Reshaping a minibinder for a Staphylococcus aureus TIGR04141 family protein

The surface covered by this binder consisted of an exposed strand of the target, the helices flanking it and some nearby loops. The target was a sporadically distributed TIGR04141 family protein from Staphylococcus aureus, possibly just one domain of it. Nothing was measured in a lab: every structure and every effect described here is a computed prediction.

Target sequence: FTLQQNPEEYLMLHKKFIKPINKNFIVKGNGIELADLYNIKNKELFTIKRGINTSLSLYSLEQNIIAINALKYPESYNFEELIEAIPDNSENIFNDIQRSTNFSIVWILPISSIDNMPIKDMVHTSNVINKNFQLTNLGSVLLKNKLVEWSLYLKDQRINPIIYMETPTEDRN

Starting binder, 68 residues: MSLLEEIFAIIRRYREQGEPLSVVMKMPFNPDPDGDVPLDVNVYPKDSPAAQEAEREIERAIEEYAAR

Predicted complex (target, then binder):
Amino acid sequence: FTLQQNPEEYLMLHKKFIKPINKNFIVKGNGIELADLYNIKNKELFTIKRGINTSLSLYSLEQNIIAINALKYPESYNFEELIEAIPDNSENIFNDIQRSTNFSIVWILPISSIDNMPIKDMVHTSNVINKNFQLTNLGSVLLKNKLVEWSLYLKDQRINPIIYMETPTEDRN
Amino acid sequence: MSLLEEIFAIIRRYREQGEPLSVVMKMPFNPDPDGDVPLDVNVYPKDSPAAQEAEREIERAIEEYAAR
Repeated sequence: FTLQQNPEEYLMLHKKFIKPINKNFIVKGNGIELADLYNIKNKELFTIKRGINTSLSLYSLEQNIIAINALKYPESYNFEELIEAIPDNSENIFNDIQRSTNFSIVWILPISSIDNMPIKDMVHTSNVINKNFQLTNLGSVLLKNKLVEWSLYLKDQRINPIIYMETPTEDRN
Repeated sequence: MSLLEEIFAIIRRYREQGEPLSVVMKMPFNPDPDGDVPLDVNVYPKDSPAAQEAEREIERAIEEYAAR
């Protein structure tokens, strides 16, 4: 991810899960994942996906919504794994994460993968960029609807929803 | 050809010439179906003349696409 060129500005949140305090609620899997990265300076959360996969993207956007909501209920959820990702377990940085002002989904699209993508998948990607790129042309009504839901929830929480698309320099990832 | 295909074709051409460019496209999401979605494009490395030239080509492609 090109924006990680200043790694000291970023916290790695990948696989740091939010879990219910009361184990009477059975959560399948490892819990709720908030994001992959957090930029401390910009107060920006990042969910990063390699390629546009409809099912994986739907799941991640739903996880974003659930996690932002869970952050409001410290009496119901355990944030120990998130706090462990923070230098010196700083309560100030944790409070800043709870009050994040930006949340981004990043699709990383290696150039080599594009050579093998069907044209419909490319139309998929391009229709997120402006109003002439109708979201209905993503090839998935479900993904479009989830993006709208995600964006409206985030805006209601005073969080700016942002989309990034990146072609990395090499196919290293 | 879609706009994304045009943008990637531009970057690919520079890479085939030996310029290891990357592009990052950023847009605030706007759910209004009739609203404009601003597209912010940055080509890296920023101090590369090739990147600056590719960025201008991409900006022209975006303007032409938006006029359709």

The binder's first strand paired with the target strand running from P161 to T167. Its first helix lay against target I111, I114 and D115, while the loop after the strand reached the target helix carrying L147, V148 and S151. Each candidate was made from the best design so far, the incumbent, and compared with it.

1. The first candidate was P20A/V37K, both in binder loops. P20 only grazed target T169, and V37 rested against target N130. The pair was predicted to be tolerated, with no real change, and the starting design stayed the incumbent. A20 still grazed T169, while K37 made only a glancing contact with target N132. Both positions seemed to be peripheral, where even a new charge could probably point into solvent.

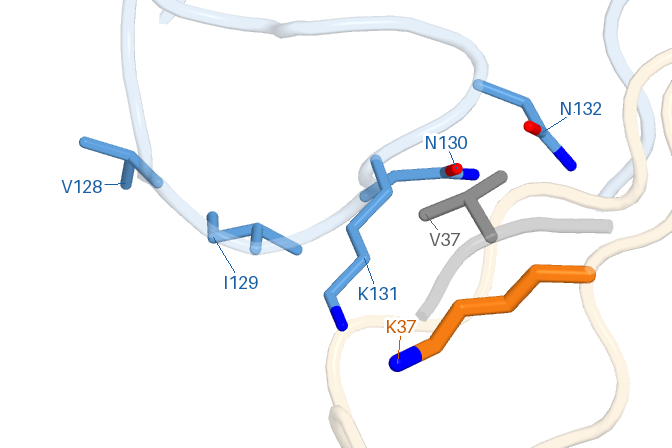
Binder swap V37K near target N130, K131 and N132, with the old side chain in gray, the new one in orange and target residues in blue. Throughout, dashed lines are the polar contacts of just the one model drawn; a bond that most other predictions lack is treated as absent in the text.

2. In K26V/L39I, the binder's strand residue K26 had lain across target I162 and Y164, and its loop residue L39 had touched target I129. Predicted affinity fell sharply, and neither swap was kept. The complex could not be modelled reliably, so there were no new contacts to read. Valine generally suits a strand, but it lacks the reach of lysine and may have covered the two target side chains poorly. Isoleucine's branching near the backbone could also have disturbed the loop.

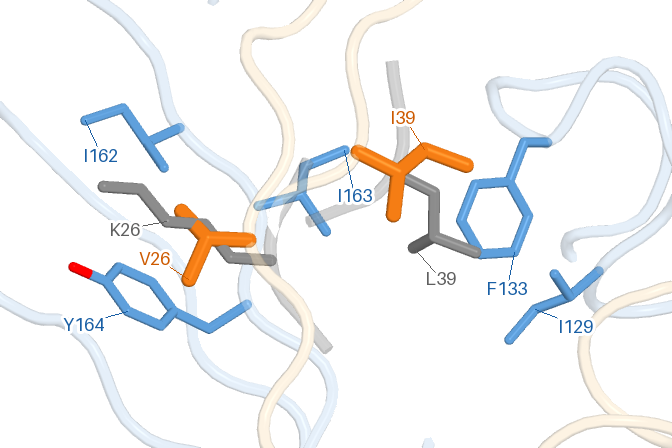
Binder swaps K26V and L39I with target I129, F133, I162, I163 and Y164.

3. K26V/Y65R again replaced the lysine over target I162 and Y164, this time along with Y65, which sat in the binder's second helix against target F133. This was predicted to be severely damaging, and the incumbent stood. No trustworthy binding arrangement emerged. The recurrence of K26V cast suspicion on it, but exchanging an aromatic ring for a charged, flexible arginine beside a phenylalanine was a plausible cause too.

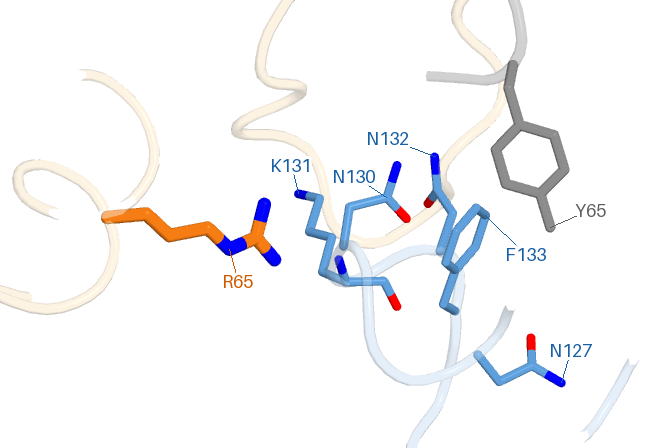
Binder swap Y65R, overlaid on the earlier design's pose, near target N127, N132 and F133.

4. Next came G35A/Y65G. The binder's loop residue G35 had barely reached target K131, and Y65 had supplied the ring against target F133. Predicted affinity dropped steeply, so the candidate was set aside. Its position on the target was too uncertain to interpret. Glycine at 65 removed the whole side chain and probably weakened the helix, while alanine at 35 may have restricted a turn that needed glycine's flexibility.

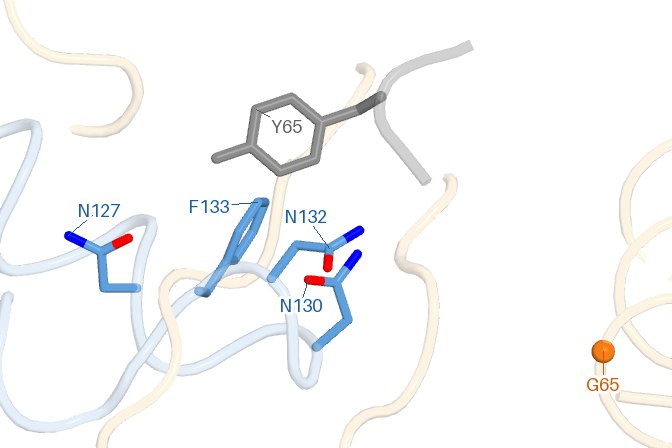
Binder swap Y65G, overlaid on the earlier design's pose, with target N127, N130, N132 and F133.

5. F8L/K26R changed the binder's first helix and its pairing strand. F8 had packed against target L109, I111, I114 and T167, and K26 against target I162 and Y164. Predicted affinity rose, and this became the incumbent. The smaller L8 retained L109 and I114. R26 kept both of lysine's partners and added a hydrogen bond to Y164. Elsewhere, binder P31 gained target L152 and Y65 gained target N127, while R15 and S22 lost their packing on target T169 and P168. Arginine's long stem and polar tip seemed well matched to a tyrosine, though the gain could not be assigned to either swap alone.

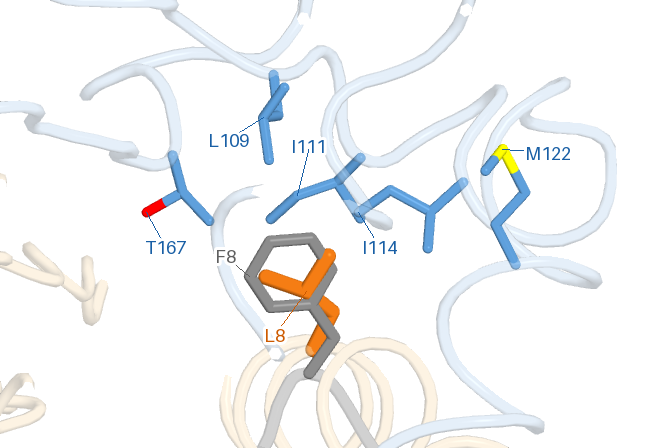
Binder swap F8L among target L109, I111, I114 and T167.

6. F29E/V37I altered the loop following the binder's strand. F29 had nestled among target L135, L147, V148, S151, P161 and I163, with a backbone hydrogen bond to P161, and V37 by now lay against target Q134. The pair was predicted to be highly damaging and was dropped. The prediction gave no dependable placement for the binder. F29E was the likelier culprit, since burying a carboxylate in a mostly hydrophobic pocket is costly, whereas V37I was a mild change at a position that had already accepted lysine.

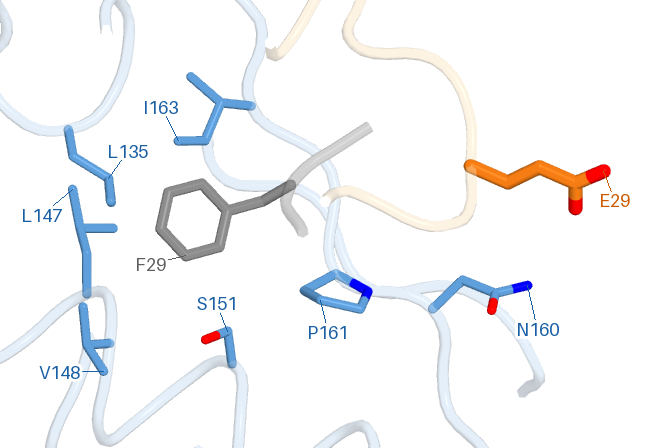
Binder swap F29E, overlaid on the earlier design's pose, among target L135, L147, V148, S151, P161 and I163.

7. V24T/M25L/M27Q rewrote much of the binder's strand. V24 had touched target T2, Y164 and E166. M25 had packed on target M165, and M27 on target Q134 and I163, with backbone pairing to M165 and I163 respectively. The trio was predicted to be advantageous and was carried forward. The binder shifted but kept that pairing. T24 stayed on Y164 and hydrogen-bonded to E166, L25 added target L135, and Q27 hydrogen-bonded to the backbone of target F133 and L135. Binder L8 also picked up target I111 and M117, and F29 reached T136, while Y65 left N127. Together, the swaps probably helped by offering polar partners to target groups that valine and methionine had left unmet, while keeping position 25 hydrophobic.

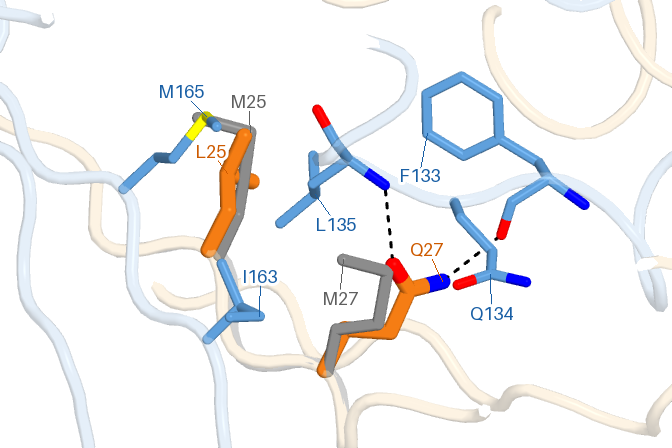
Binder swaps M27Q and M25L with target F133, Q134, L135, I163 and M165.

8. In P28E/Y65F, P28 at the end of the binder's strand had only brushed target P161 and I162. Y65 had packed on target D121 and F133 and hydrogen-bonded to D121. Predicted affinity rose again, making this the incumbent. E28 remained marginal, and F65 kept only F133. Binder G35 gained a backbone hydrogen bond to target Q134, but L8 lost I111 and M117, and L39 lost F133. These contacts did not readily explain the gain. Removing proline may have relaxed the strand, and the tyrosine hydroxyl appeared dispensable.

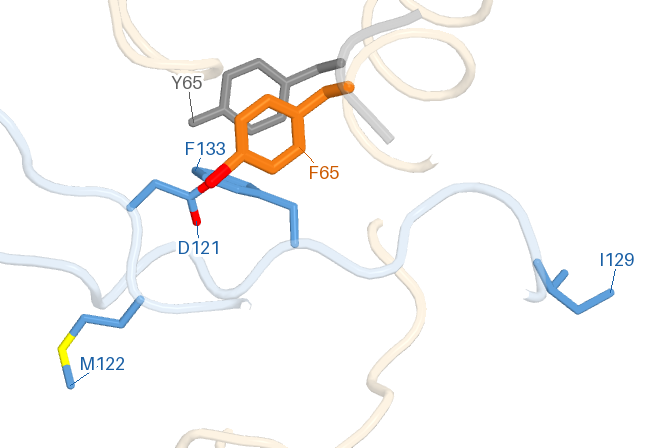
Binder swap Y65F near target D121, M122, I129 and F133.

9. E5Q/F29D combined a helix swap with a loop swap. Binder E5 had scarcely touched target I119, while F29 filled the pocket now lined by target T136, L147, V148, S151, P161 and I163. Predicted affinity fell, and the incumbent remained. In a shifted pose, Q5 packed on target I114 and M117 and hydrogen-bonded to the I114 backbone. D29 gave up most of the pocket, touching F133 and P161 and forming a salt bridge with target K155. Binder P31 lost V148, and R15 lost its salt bridge to target D171. The new contacts apparently could not repay the loss of a buried ring.

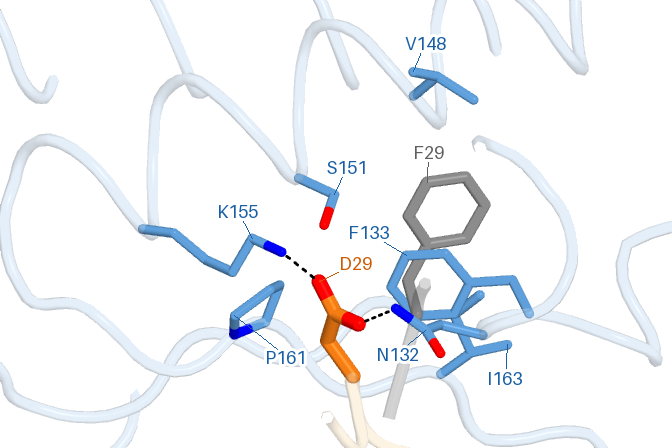
Binder swap F29D with target V148, S151, K155, P161 and I163.

10. F29D/N30D/I62V replaced the same pocket phenylalanine, along with binder N30, which skimmed target Q134, and I62 in the second helix, which had no lasting target contact. A large fall in affinity was predicted, and nothing was retained. The binder moved, with D29 hydrogen-bonding to target S151 and pairing its charge with K155. Neither D30 nor V62 engaged the target, and P31 again left V148. The vacated hydrophobic pocket was probably the main cost, perhaps compounded by adjacent negative charges in the loop.

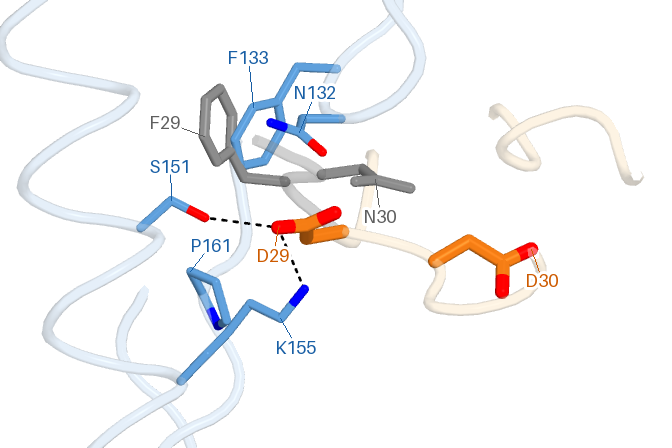
Binder swaps F29D and N30D, with the old binder overlaid on the new pose, near target F133, S151, K155 and P161.

11. L8F/F29D restored the original residue at binder position 8, where leucine now touched only target I114, and again exchanged the ring lying among target L147, V148 and I163. This was predicted to be strongly damaging and was not adopted. The pose shifted, and F8 regained target L109, I111 and T167. D29 hydrogen-bonded to S151 and kept its backbone bond to P161, but binder P31 lost V148, and D32 and G35 lost their backbone bonds to target Q134. Extra helix packing seemingly could not rescue the loop. Every candidate with an acid at 29 had lowered predicted affinity, whatever accompanied it.

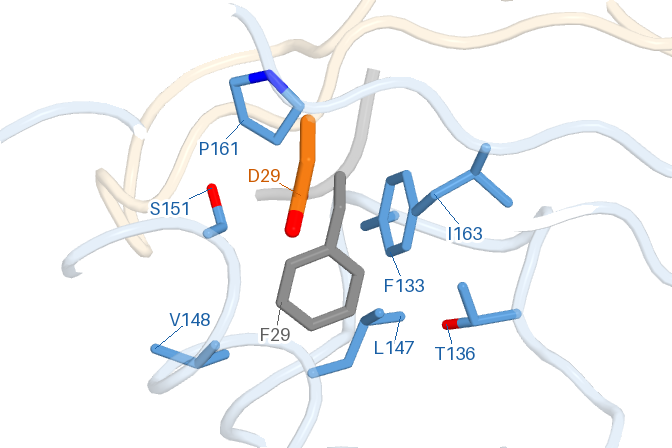
Binder swap F29D among target T136, L147, V148, S151, P161 and I163.

12. With L25P/E63K, the binder's strand residue L25 had packed on target L135 and paired with the M165 backbone, while E63 in the second helix made no sustained target contact. Predicted affinity fell a long way, leaving the incumbent in place. P25 retained a backbone hydrogen bond with M165 but lost L135, and K63 stayed clear of the target. As the binder shifted, L8 lost target I114, and I11 and R12 lost target I111. Proline has no backbone NH to donate and fits strands poorly, so it likely distorted the pairing and displaced the first helix.

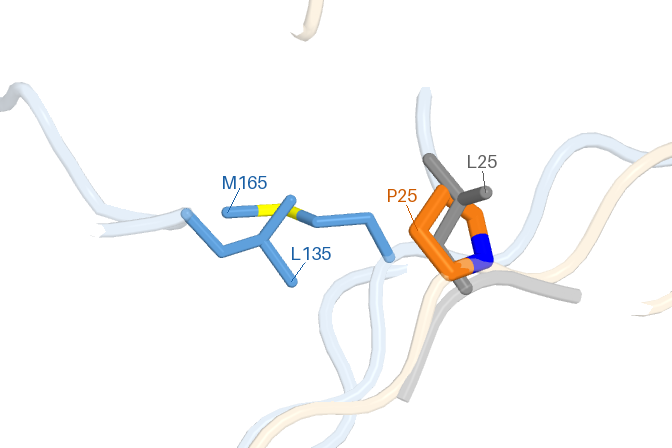
Binder swap L25P beside target L135 and M165.

13. T24A/R26V/E59Q involved the strand and the second helix. Binder T24 had packed on target Y164 and E166 and hydrogen-bonded to E166, R26 had covered target I162 and Y164 and hydrogen-bonded to Y164, and E59 had no regular target partner. The set was predicted to be damaging and was discarded. A24 touched only E166, V26 only Y164, and Q59 still had no partner. Both side-chain hydrogen bonds were gone, which probably explained the decline. Valine at 26 was compatible with a defined pose here, so it did not inevitably cause the collapse seen in candidates 2 and 3.

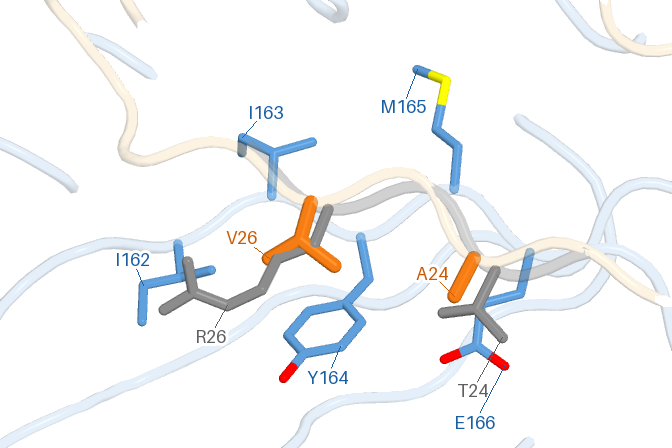
Binder swaps R26V and T24A along target I162, Y164 and E166.

14. L39Y/E63K swapped the binder's loop leucine, then resting on target L135, and the helix glutamate that lacked a steady target contact. Predicted affinity fell, so the incumbent held. Y39 lay on target F133 in place of L135, and K63 again had no partner. The bond from binder G35 to target Q134 and the salt bridge from R15 to target D171 both disappeared. Tyrosine may have been too bulky for the leucine's niche, although E63K was never tried alone and could have contributed.

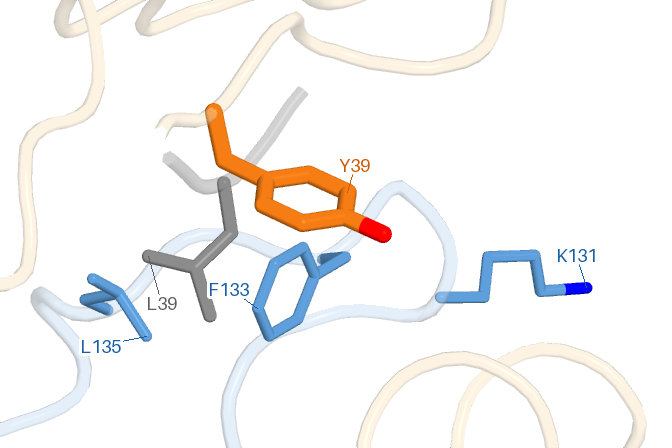
Binder swap L39Y near target K131, F133 and L135.

15. R26Q/Q27L changed neighbouring residues in the binder's strand. R26 had lain over target I162 and Y164 with a hydrogen bond to Y164, and Q27 had packed on target Q134, bonded to the F133 and L135 backbone and paired with I163. The swaps were predicted to be very damaging and were not kept. No credible model of the complex resulted. Leucine could not make glutamine's side-chain hydrogen bonds, and glutamine at 26 lacked arginine's reach and charge. Since methionine had been workable at 27, lost polarity there was probably not the whole explanation.

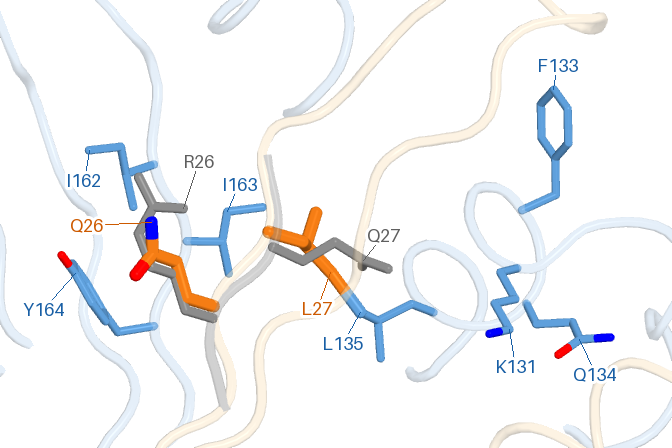
Binder swaps Q27L and R26Q with target F133, Q134, L135, I162 and Y164.

The best design overall was candidate 8, carrying F8L/V24T/M25L/K26R/M27Q/P28E/Y65F. Its predicted affinity was far above that of the start, and its interface was modelled with confidence.

Final binder: MSLLEEILAIIRRYREQGEPLSVTLRQEFNPDPDGDVPLDVNVYPKDSPAAQEAEREIERAIEEFAAR

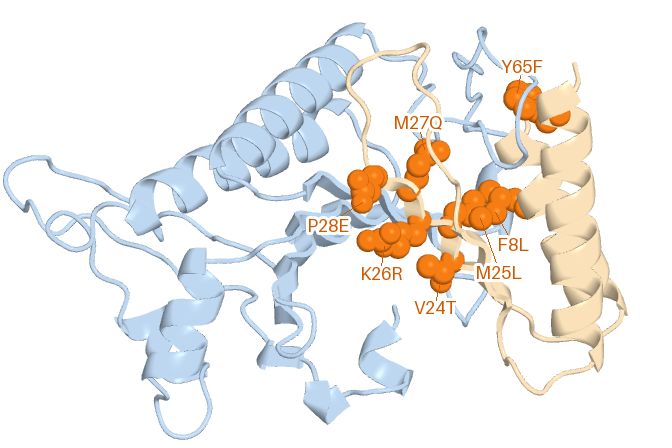
The whole final complex, with the target in pale blue, the binder in pale orange and side chains that differ from the start as orange spheres.

The predictions favored a binder built around backbone pairing with the target strand from P161 to T167. Along the binder's strand, they favored threonine at 24 for target E166, an aliphatic side chain at 25 for L135, a long basic one at 26 over I162 and Y164, and glutamine at 27 for the backbone of F133 and L135. The most consistent signal was for keeping phenylalanine at binder position 29, in the pocket formed by target L147, V148, P161 and I163.

Around that core, the favored design had leucine at 8 against target I114, arginines at 12 and 15 facing D115 and D171, leucine at 39 on L135 and an aromatic ring at 65 against F133. The predictions argued against acids at 29, proline at 25 and shorter side chains at 26, and more tentatively against tyrosine at 39 or losing the ring at 65. Because the swaps always came in groups, each preference for a single position remained an inference.